User: The target is a tetratricopeptide repeat protein, or one domain of it: MGKNREFYDKRDHSKAIAKYYDLLDRYNGTNAKSIKNQLTRLIRKDPYFLDSYLLLYEVLRDEEAFEEAEKVLDEAYKKALEMITDKNGKWPNVLEWGWLENRHIIRTILNKAISLWESNQIDDALNLFRNLLRTNPNDNIGARYYILAITMKISLSEFEKRFDRGGFYDNELPQWFEKNYKKFPDEFGWWEKAIKYE

The starting binder is a nanobody: QVQLQESGGGLVQPGGSLRLSCAASGFDFSEYDMYWVRQAPEKGLEWVSTILPDGSRTYYKDSVKGRFTVSRDNAKNTLYLQMNSLKPEDAAQYYCATETYFLGKEKIYRGQGTQVTVSS

Predicted starting complex, target first:
């Protein structure tokens, strides 16, 4: 029997979630100090609810406190790996977005990968995106787009400029992916088989 | 403009059944997962069920597994939740929802909800 074959976050975060949504709704940039203090307390109360760290990360980035922001994200990322990996550091075979309770963990890893991409740590970013795609081939979070962009040597800045059009009303991003991914069969051949033949 | 409209709620006795529907428009429905959440009075939103874009996999919170069935009809842009063996703790406002993502930033779309009341 394979341990961690499929991951599902069984922790009870209900109290943290209620407080988190209150803080998210109230944050407006003029109350950053109060929001940060409350997020720090929330993290202490539930250190494995990772959306608290992600909101704190966002507040710190809004303040241009980039070094502090990165430390917060790195702490969340280390906890994400602690939750999903086995004793040998191996990822689960399945880490799916369809489990809504997994999403705070998946978001954390995704944000870490984007941070690595932003800081030009390309190989590390690519490794995380590949793990996110392998464990969730339906790829609701768009990891395949980021893998393709990196493979085609498109920077994060250029990707954002080209494709940030407000989401799923705009088919430009999926169409670009469909036109280009077959150029890289070593990268996407397994994925194509997983979603189109199985 | 994205629109999600739930219907089919009502009053039911414990052990009874209801079928909820969610009519979707303003986006390419068949390309996105869809999910149900519910909210009881004075509680936060609780996830109930998710279905993949092509319907190939469904996900359920343990408390509803075996009693609730999520499905979709992509030709009709409609999401469904069949709720059987209803319990008083299932009473809530039920919402259908979807999310979009770009570089880790998400936007959540949720309807106005439909009320399910279970009287004992």
């Amino acid at each position: 029997m394979g341990k961690n074959r499929e991951f599902y976050d069984k922790r009870d975060h209900s109290k943290a979630i209620a407080k988190y949504y209150d803080l998210l709704d109230r944050y407006n940039g003029t109350n950053a100090k109060s929001i940060k203090n409350q997020l720090t307390r929330l993290i202490r109360k539930d250190p494995y609810f990772l959306d608290s760290y992600l909101l704190l990360y966002e507040v710190l980035r809004d303040e241009e406190a980039f070094e502090e922001a990165e430390k917060v994200l790195d702490e969340a990322y280390k906890k994400a790996l602690e939750m999903i990996t086995d004793k040998n550091g191996k990822w689960p075979n399945v880490l799916e977005w369809g489990w809504l309770e997994n999403r705070h963990i998946i978001r954390t890893i995704l944000n870490k990968a984007i941070s690595l991409w932003e800081s030009n740590q390309i190989d590390d970013a690519l490794n995380l995106f590949r793990n996110l795609l392998r464990t969730n081939p339906n790829d609701n979070i768009g990891a395949r787009y980021y893998i393709l962009a990196i493979t085609m040597k498109i920077s994060l800045s250029e990707f954002e400029k080209r494709f940030d059009r407000g989401g799923f009303y705009d088919n430009e991003l999926p169409q670009w992916f469909e036109k280009n991914y077959k150029k890289f069969p070593d990268e996407f051949g397994w994925w194509e088989k997983a979603i189109k033949y199985e | 403009q994205v629109q999600l409209q739930e219907s089919g709620g009502g009053l039911v006795q414990p052990g009874g059944s209801l079928r909820l529907s969610c009519a979707a428009s303003g986006f390419d429905f068949s390309e996105y997962d869809m999910y149900w959440v519910r909210q009881a009075p004075e509680k936060g939103l609780e996830w109930v069920s998710t279905i993949l874009p092509d319907g190939s996999r469904t996900y359920y919170k343990d408390s509803v597994k075996g009693r609730f069935t999520v499905s979709r009809d992509n030709a009709k842009n409609t999401l469904y939740l069949q709720m059987n063996s209803l319990k008083p703790e299932d009473a809530a406002q039920y919402y259908c929802a979807t999310e979009t993502y770009f570089l880790g930033k998400e936007k959540i779309y949720r309807g106005q909800g439909t009320q399910v009341t279970v009287s004992s």

Where does it sit?

Model: It covers the target's E96–R103 stretch, a helical surface including R107, Y146 and F159, and a loop carrying F168. Structures and binding effects alike are predictions from evaluating computer-modelled interfaces, not measurements. Numbering runs sequentially along each chain, without an antibody scheme.

User: What does the binder mutation Y32R do?

Model: Predicted binding is essentially unchanged. Y32 in CDR1 rests against target F168, while arginine finds no steady partner. Binder V2 and F27 also leave F168, but binder F102 reaches it, perhaps compensating. The starting design remains the current lead.

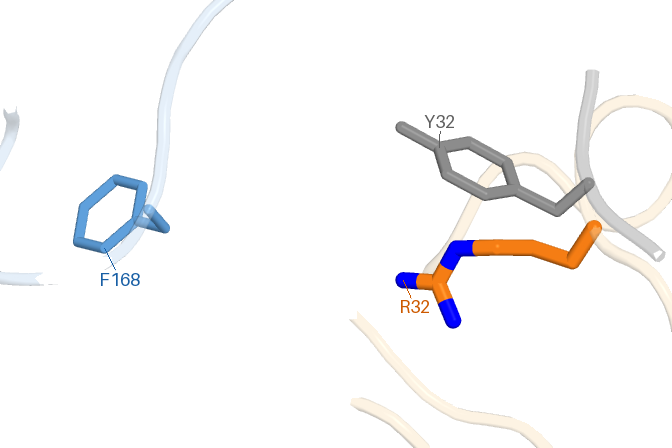
Y32R beside target F168, with the old side chain gray, the new one orange and target residues blue. Throughout, dashed lines are the polar contacts of just the one model drawn; the description keeps to bonds found in a majority of the models.

User: What about G26L+L103H?

Model: Predicted affinity holds about level, so neither is kept. CDR1 position 26 makes no steady contact either way. In CDR3, L103 lies against target I114, Y146, L156, F159 and E160. Histidine keeps the backbone hydrogen bond to Y146 and trades most of that packing for a hydrogen bond to E160.

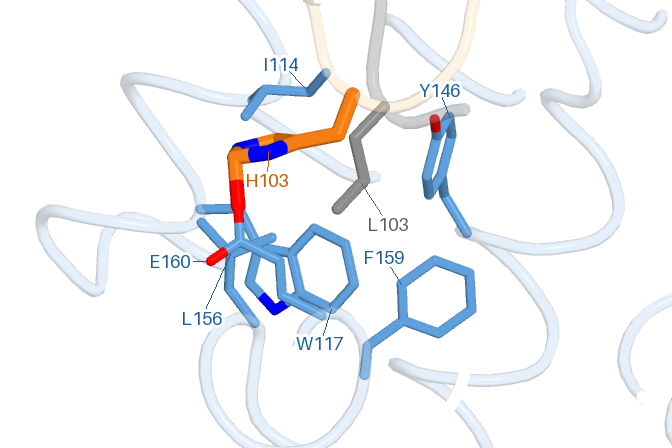
L103H among target I114, Y146, L156, F159 and E160.

User: And Y59V+E99Y?

Model: Predicted binding is greatly reduced. In the current lead, Y59 in CDR2 covers target E96, G98 and W99 and hydrogen-bonds to E96, while E99 in CDR3 forms a salt bridge with target R103. The candidate cannot be placed reliably, so its new contacts are unknown.

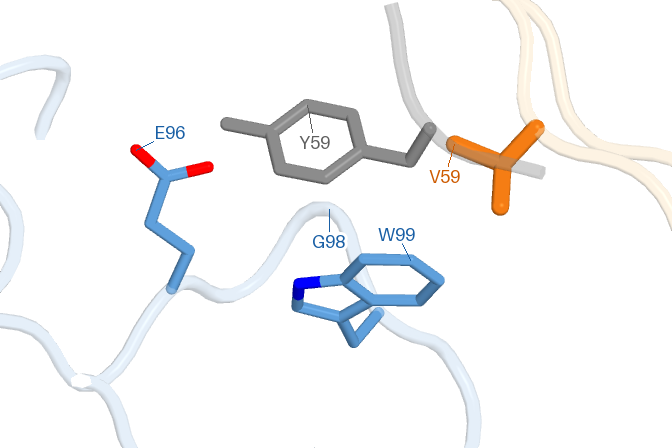
Y59V with target E96, G98 and W99.

User: How does Y59H fare?

Model: Predicted affinity falls sharply. Histidine hydrogen-bonds to the target's G98 backbone and touches W99 and L100, but no longer reaches E96. Binder T50 and R57 lose contacts too. This suggests the patch prefers a larger aromatic ring.

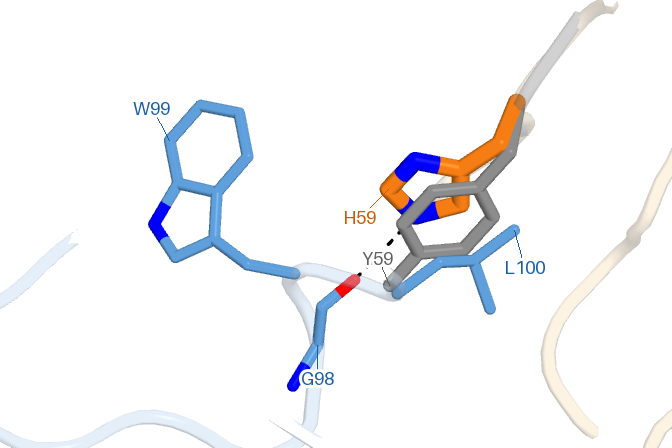
Y59H near target G98, W99 and L100, with the old binder laid onto the new pose.

User: What happens with Y59H+E99M+Y101I?

Model: This candidate is predicted to bind more weakly than the current lead. Histidine again misses target E96, and uncharged methionine loses the salt bridge to target R103. At CDR3 position 101, isoleucine keeps target W97 but exchanges I141 for R107 and L110. The binder also shifts, further blurring each mutation's share.

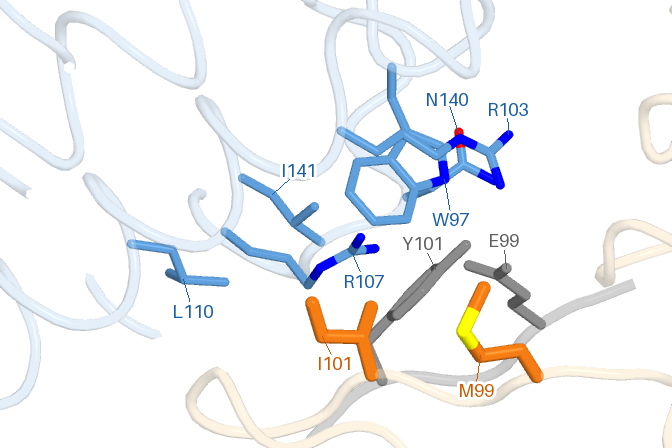
Y101I and E99M near target W97, R103, R107, L110 and I141.

User: And E106N?

Model: Predicted binding is improved, and this becomes the current lead. E106 in CDR3 forms a salt bridge with target R107, whereas asparagine only grazes target Y20 and R107. Elsewhere, binder D33 gains a hydrogen bond to target W97, and framework L45 meets target I17 and forms a backbone hydrogen bond with S14. Those gains may outweigh the lost charge pair.

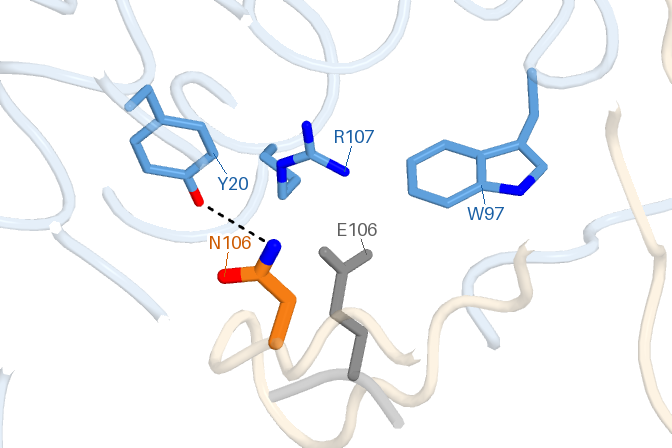
E106N with target Y20, W97 and R107.

User: What does Y35I+L103F do on that background?

Model: Predicted affinity falls. In CDR1, isoleucine still touches target L100 but lacks tyrosine's hydroxyl, which bonds to target Y21. Phenylalanine at 103 keeps its backbone hydrogen bond, while its packing moves from target Y146 and L156 toward F163 and D164. Either mutation could be responsible.

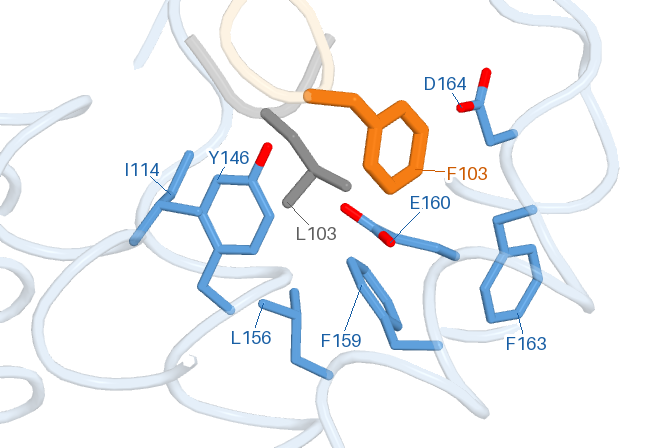
L103F among target Y146, L156, F159, F163 and D164.

User: And Y35T?

Model: It reduces predicted binding. Threonine reaches neither target Y21 nor L100, and the contacts recently gained by binder D33 and L45 disappear. Tyrosine's length and hydroxyl may help seat this side of the nanobody.

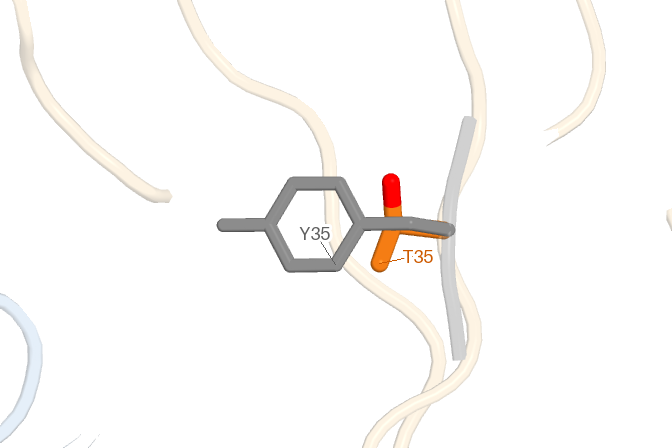
Y35T with the old binder laid onto the new pose and no target residue close enough to draw.

User: How about E99Y+Y101T?

Model: The pair is predicted to bind more weakly. Binder E99 now pairs with both target R103 and R107. Tyrosine gives up those salt bridges for contacts with target Y20, L24 and R107, while the small threonine at 101 keeps target W97 but loses I141. The binder shifts, and lost charge pairing is one plausible cause.

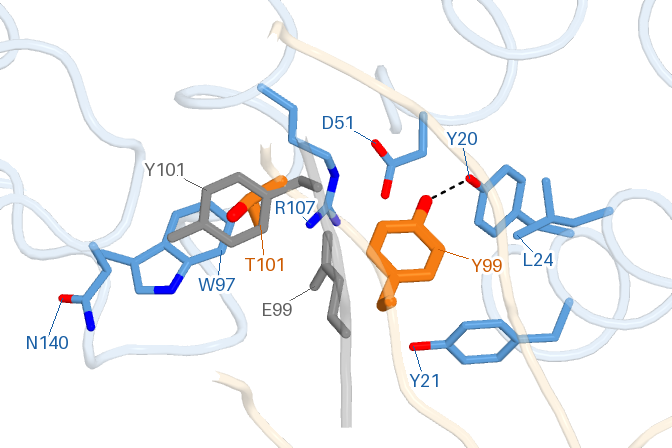
Y101T and E99Y near target Y20, L24, W97 and R107.

User: What comes of R57F+Y59D+G104Y?

Model: Predicted binding is about the same, so the current lead stays. In CDR2, aspartate at 59 leaves target E96 and G98 and bonds to the L100 backbone, near the like-charged E101. Position 57 loses its salt bridge to target E96, but phenylalanine covers E96, G98 and W99, possibly standing in for the missing tyrosine. In CDR3, Y104 replaces a backbone hydrogen bond to target N111 with contacts to I114 and E160.

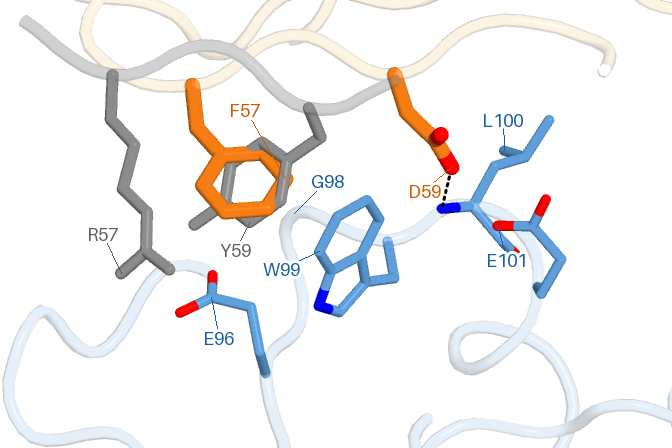
Y59D and R57F along target E96, G98, W99, L100 and E101.

User: And Y32T+L52N?

Model: Predicted affinity rises, and both mutations join the current lead. Y32 leans on target F168, and L52 in CDR2 just brushes target N138 and N140. Neither replacement has a steady partner, so local contacts do not explain the gain. It may come indirectly through CDR3, where F102 picks up target F168 and L173.

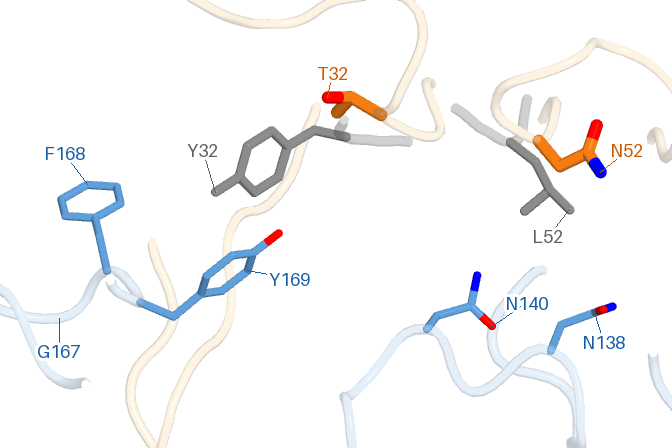
Y32T and L52N near target N138, N140 and F168.

User: What does G104Y do alone?

Model: Predicted binding is reduced. Glycine lightly touches target N111 and I114, and tyrosine settles against I114. The contacts offer no clear explanation, though the loop may benefit from glycine's small size or flexibility, a cost the earlier combination could have masked.

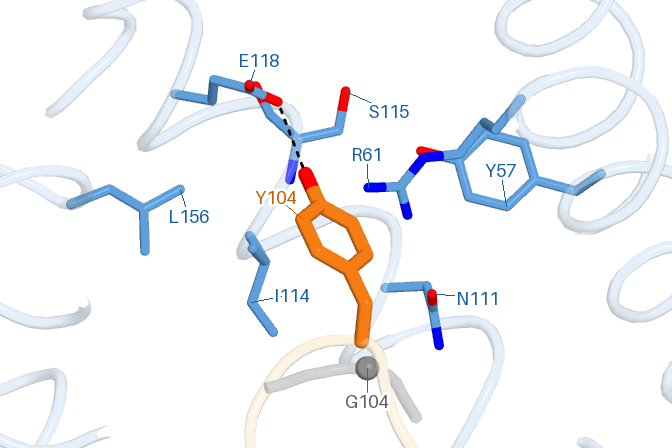
G104Y near target N111, I114 and L156.

User: And Y59S?

Model: This candidate is predicted to bind far more weakly. Serine keeps none of tyrosine's contacts with target E96, G98 and W99. The binder shifts, with losses at its L45, W47 and T50. A hydroxyl without the ring appears insufficient.

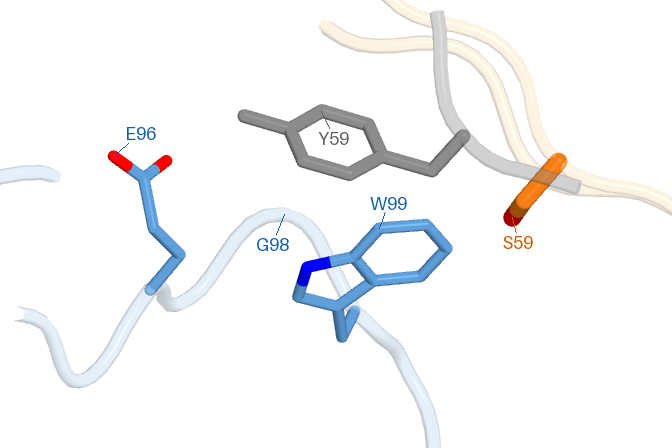
Y59S beside target E96, G98 and W99.

User: What about E31K+Y101L+F102Y?

Model: Predicted binding is improved, making this the current lead. At 101, leucine loses a hydrogen bond to target N111 but keeps R107, L110 and I141 and adds W97, plausibly suiting this largely nonpolar pocket. Tyrosine at 102 stays on target D164, G167, F168 and Y169 while leaving F159, F163 and L173. CDR1 position 31 has no steady contact before or after. No single mutation can take the credit.

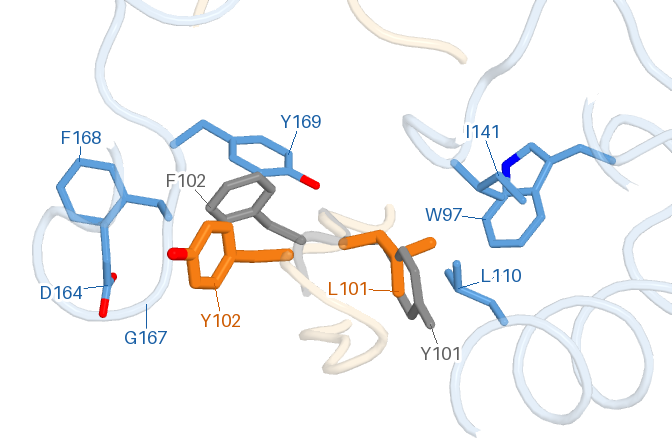
F102Y and Y101L with target W97, L110, I141, D164, F168 and Y169.

User: How does G104Y+N106Q compare?

Model: Predicted affinity falls. Binder N106 now hydrogen-bonds to target Y20 and rests against R107, and glutamine does likewise. Tyrosine at 104 gains target L110, I114, Y146 and E160 but loses glycine's backbone bond to N111. Given its result alone, G104Y is the likelier cause, despite the added contacts.

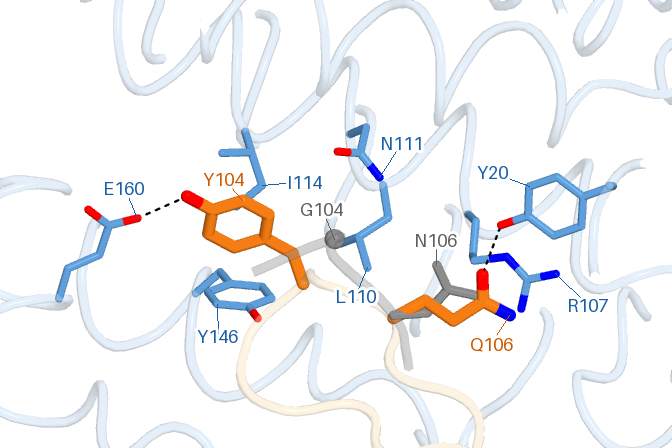
G104Y and N106Q near target Y20, R107, N111, I114, Y146 and E160.

User: And R57H+E99Q+N106W?

Model: Together they reduce predicted binding. Histidine loses the salt bridge to target E96, and glutamine replaces those to target R103 and R107 with a hydrogen bond to R107. Tryptophan retains asparagine's partners and adds target L54. Lost charge pairing is a reasonable explanation, though it is not isolated.

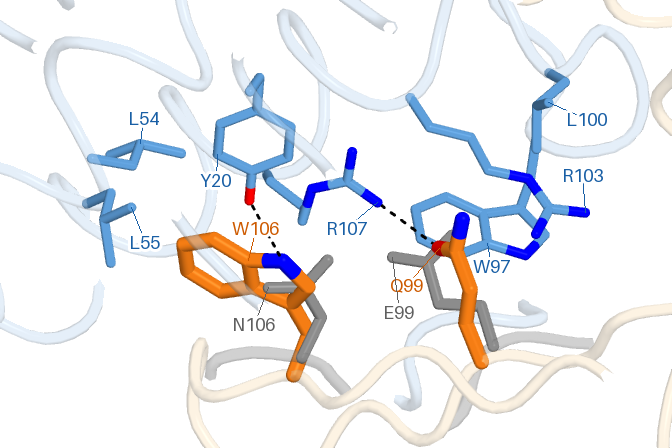
E99Q and N106W near target Y20, L54, R103 and R107.

User: Which design is best overall?

Model: The one carrying E31K+Y32T+L52N+Y101L+F102Y+E106N. It has a confidently modelled interface and is predicted to bind far more tightly than the start.

Its sequence is: QVQLQESGGGLVQPGGSLRLSCAASGFDFSKTDMYWVRQAPEKGLEWVSTINPDGSRTYYKDSVKGRFTVSRDNAKNTLYLQMNSLKPEDAAQYYCATETLYLGKNKIYRGQGTQVTVSS

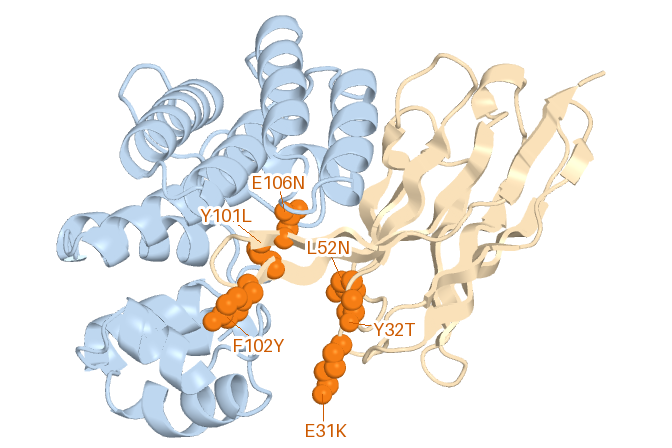
The final complex, with the target pale blue, the binder pale orange and side chains that differ from the start as orange spheres.

User: What does this target want from a binder?

Model: The predictions most clearly favor a large aromatic ring over target E96, G98 and W99, supplied here by binder Y59. They also favor binder Y35 reaching target Y21 and L100, and probably an acidic residue at 99 facing target R103 and R107.

In CDR3, the favored combination has leucine at 101 against target W97 and I141, an aromatic at 102 on the target's F168 loop, leucine at 103 beside target Y146 and F159, glycine at 104, and asparagine rather than glutamate at 106. Framework L45 and W47 add nonpolar contact, while binder Y32 is dispensable.

They argue against shrinking binder position 35, neutralizing 99, putting tyrosine at 104, or removing the tyrosine at 59 without another large ring to cover its patch.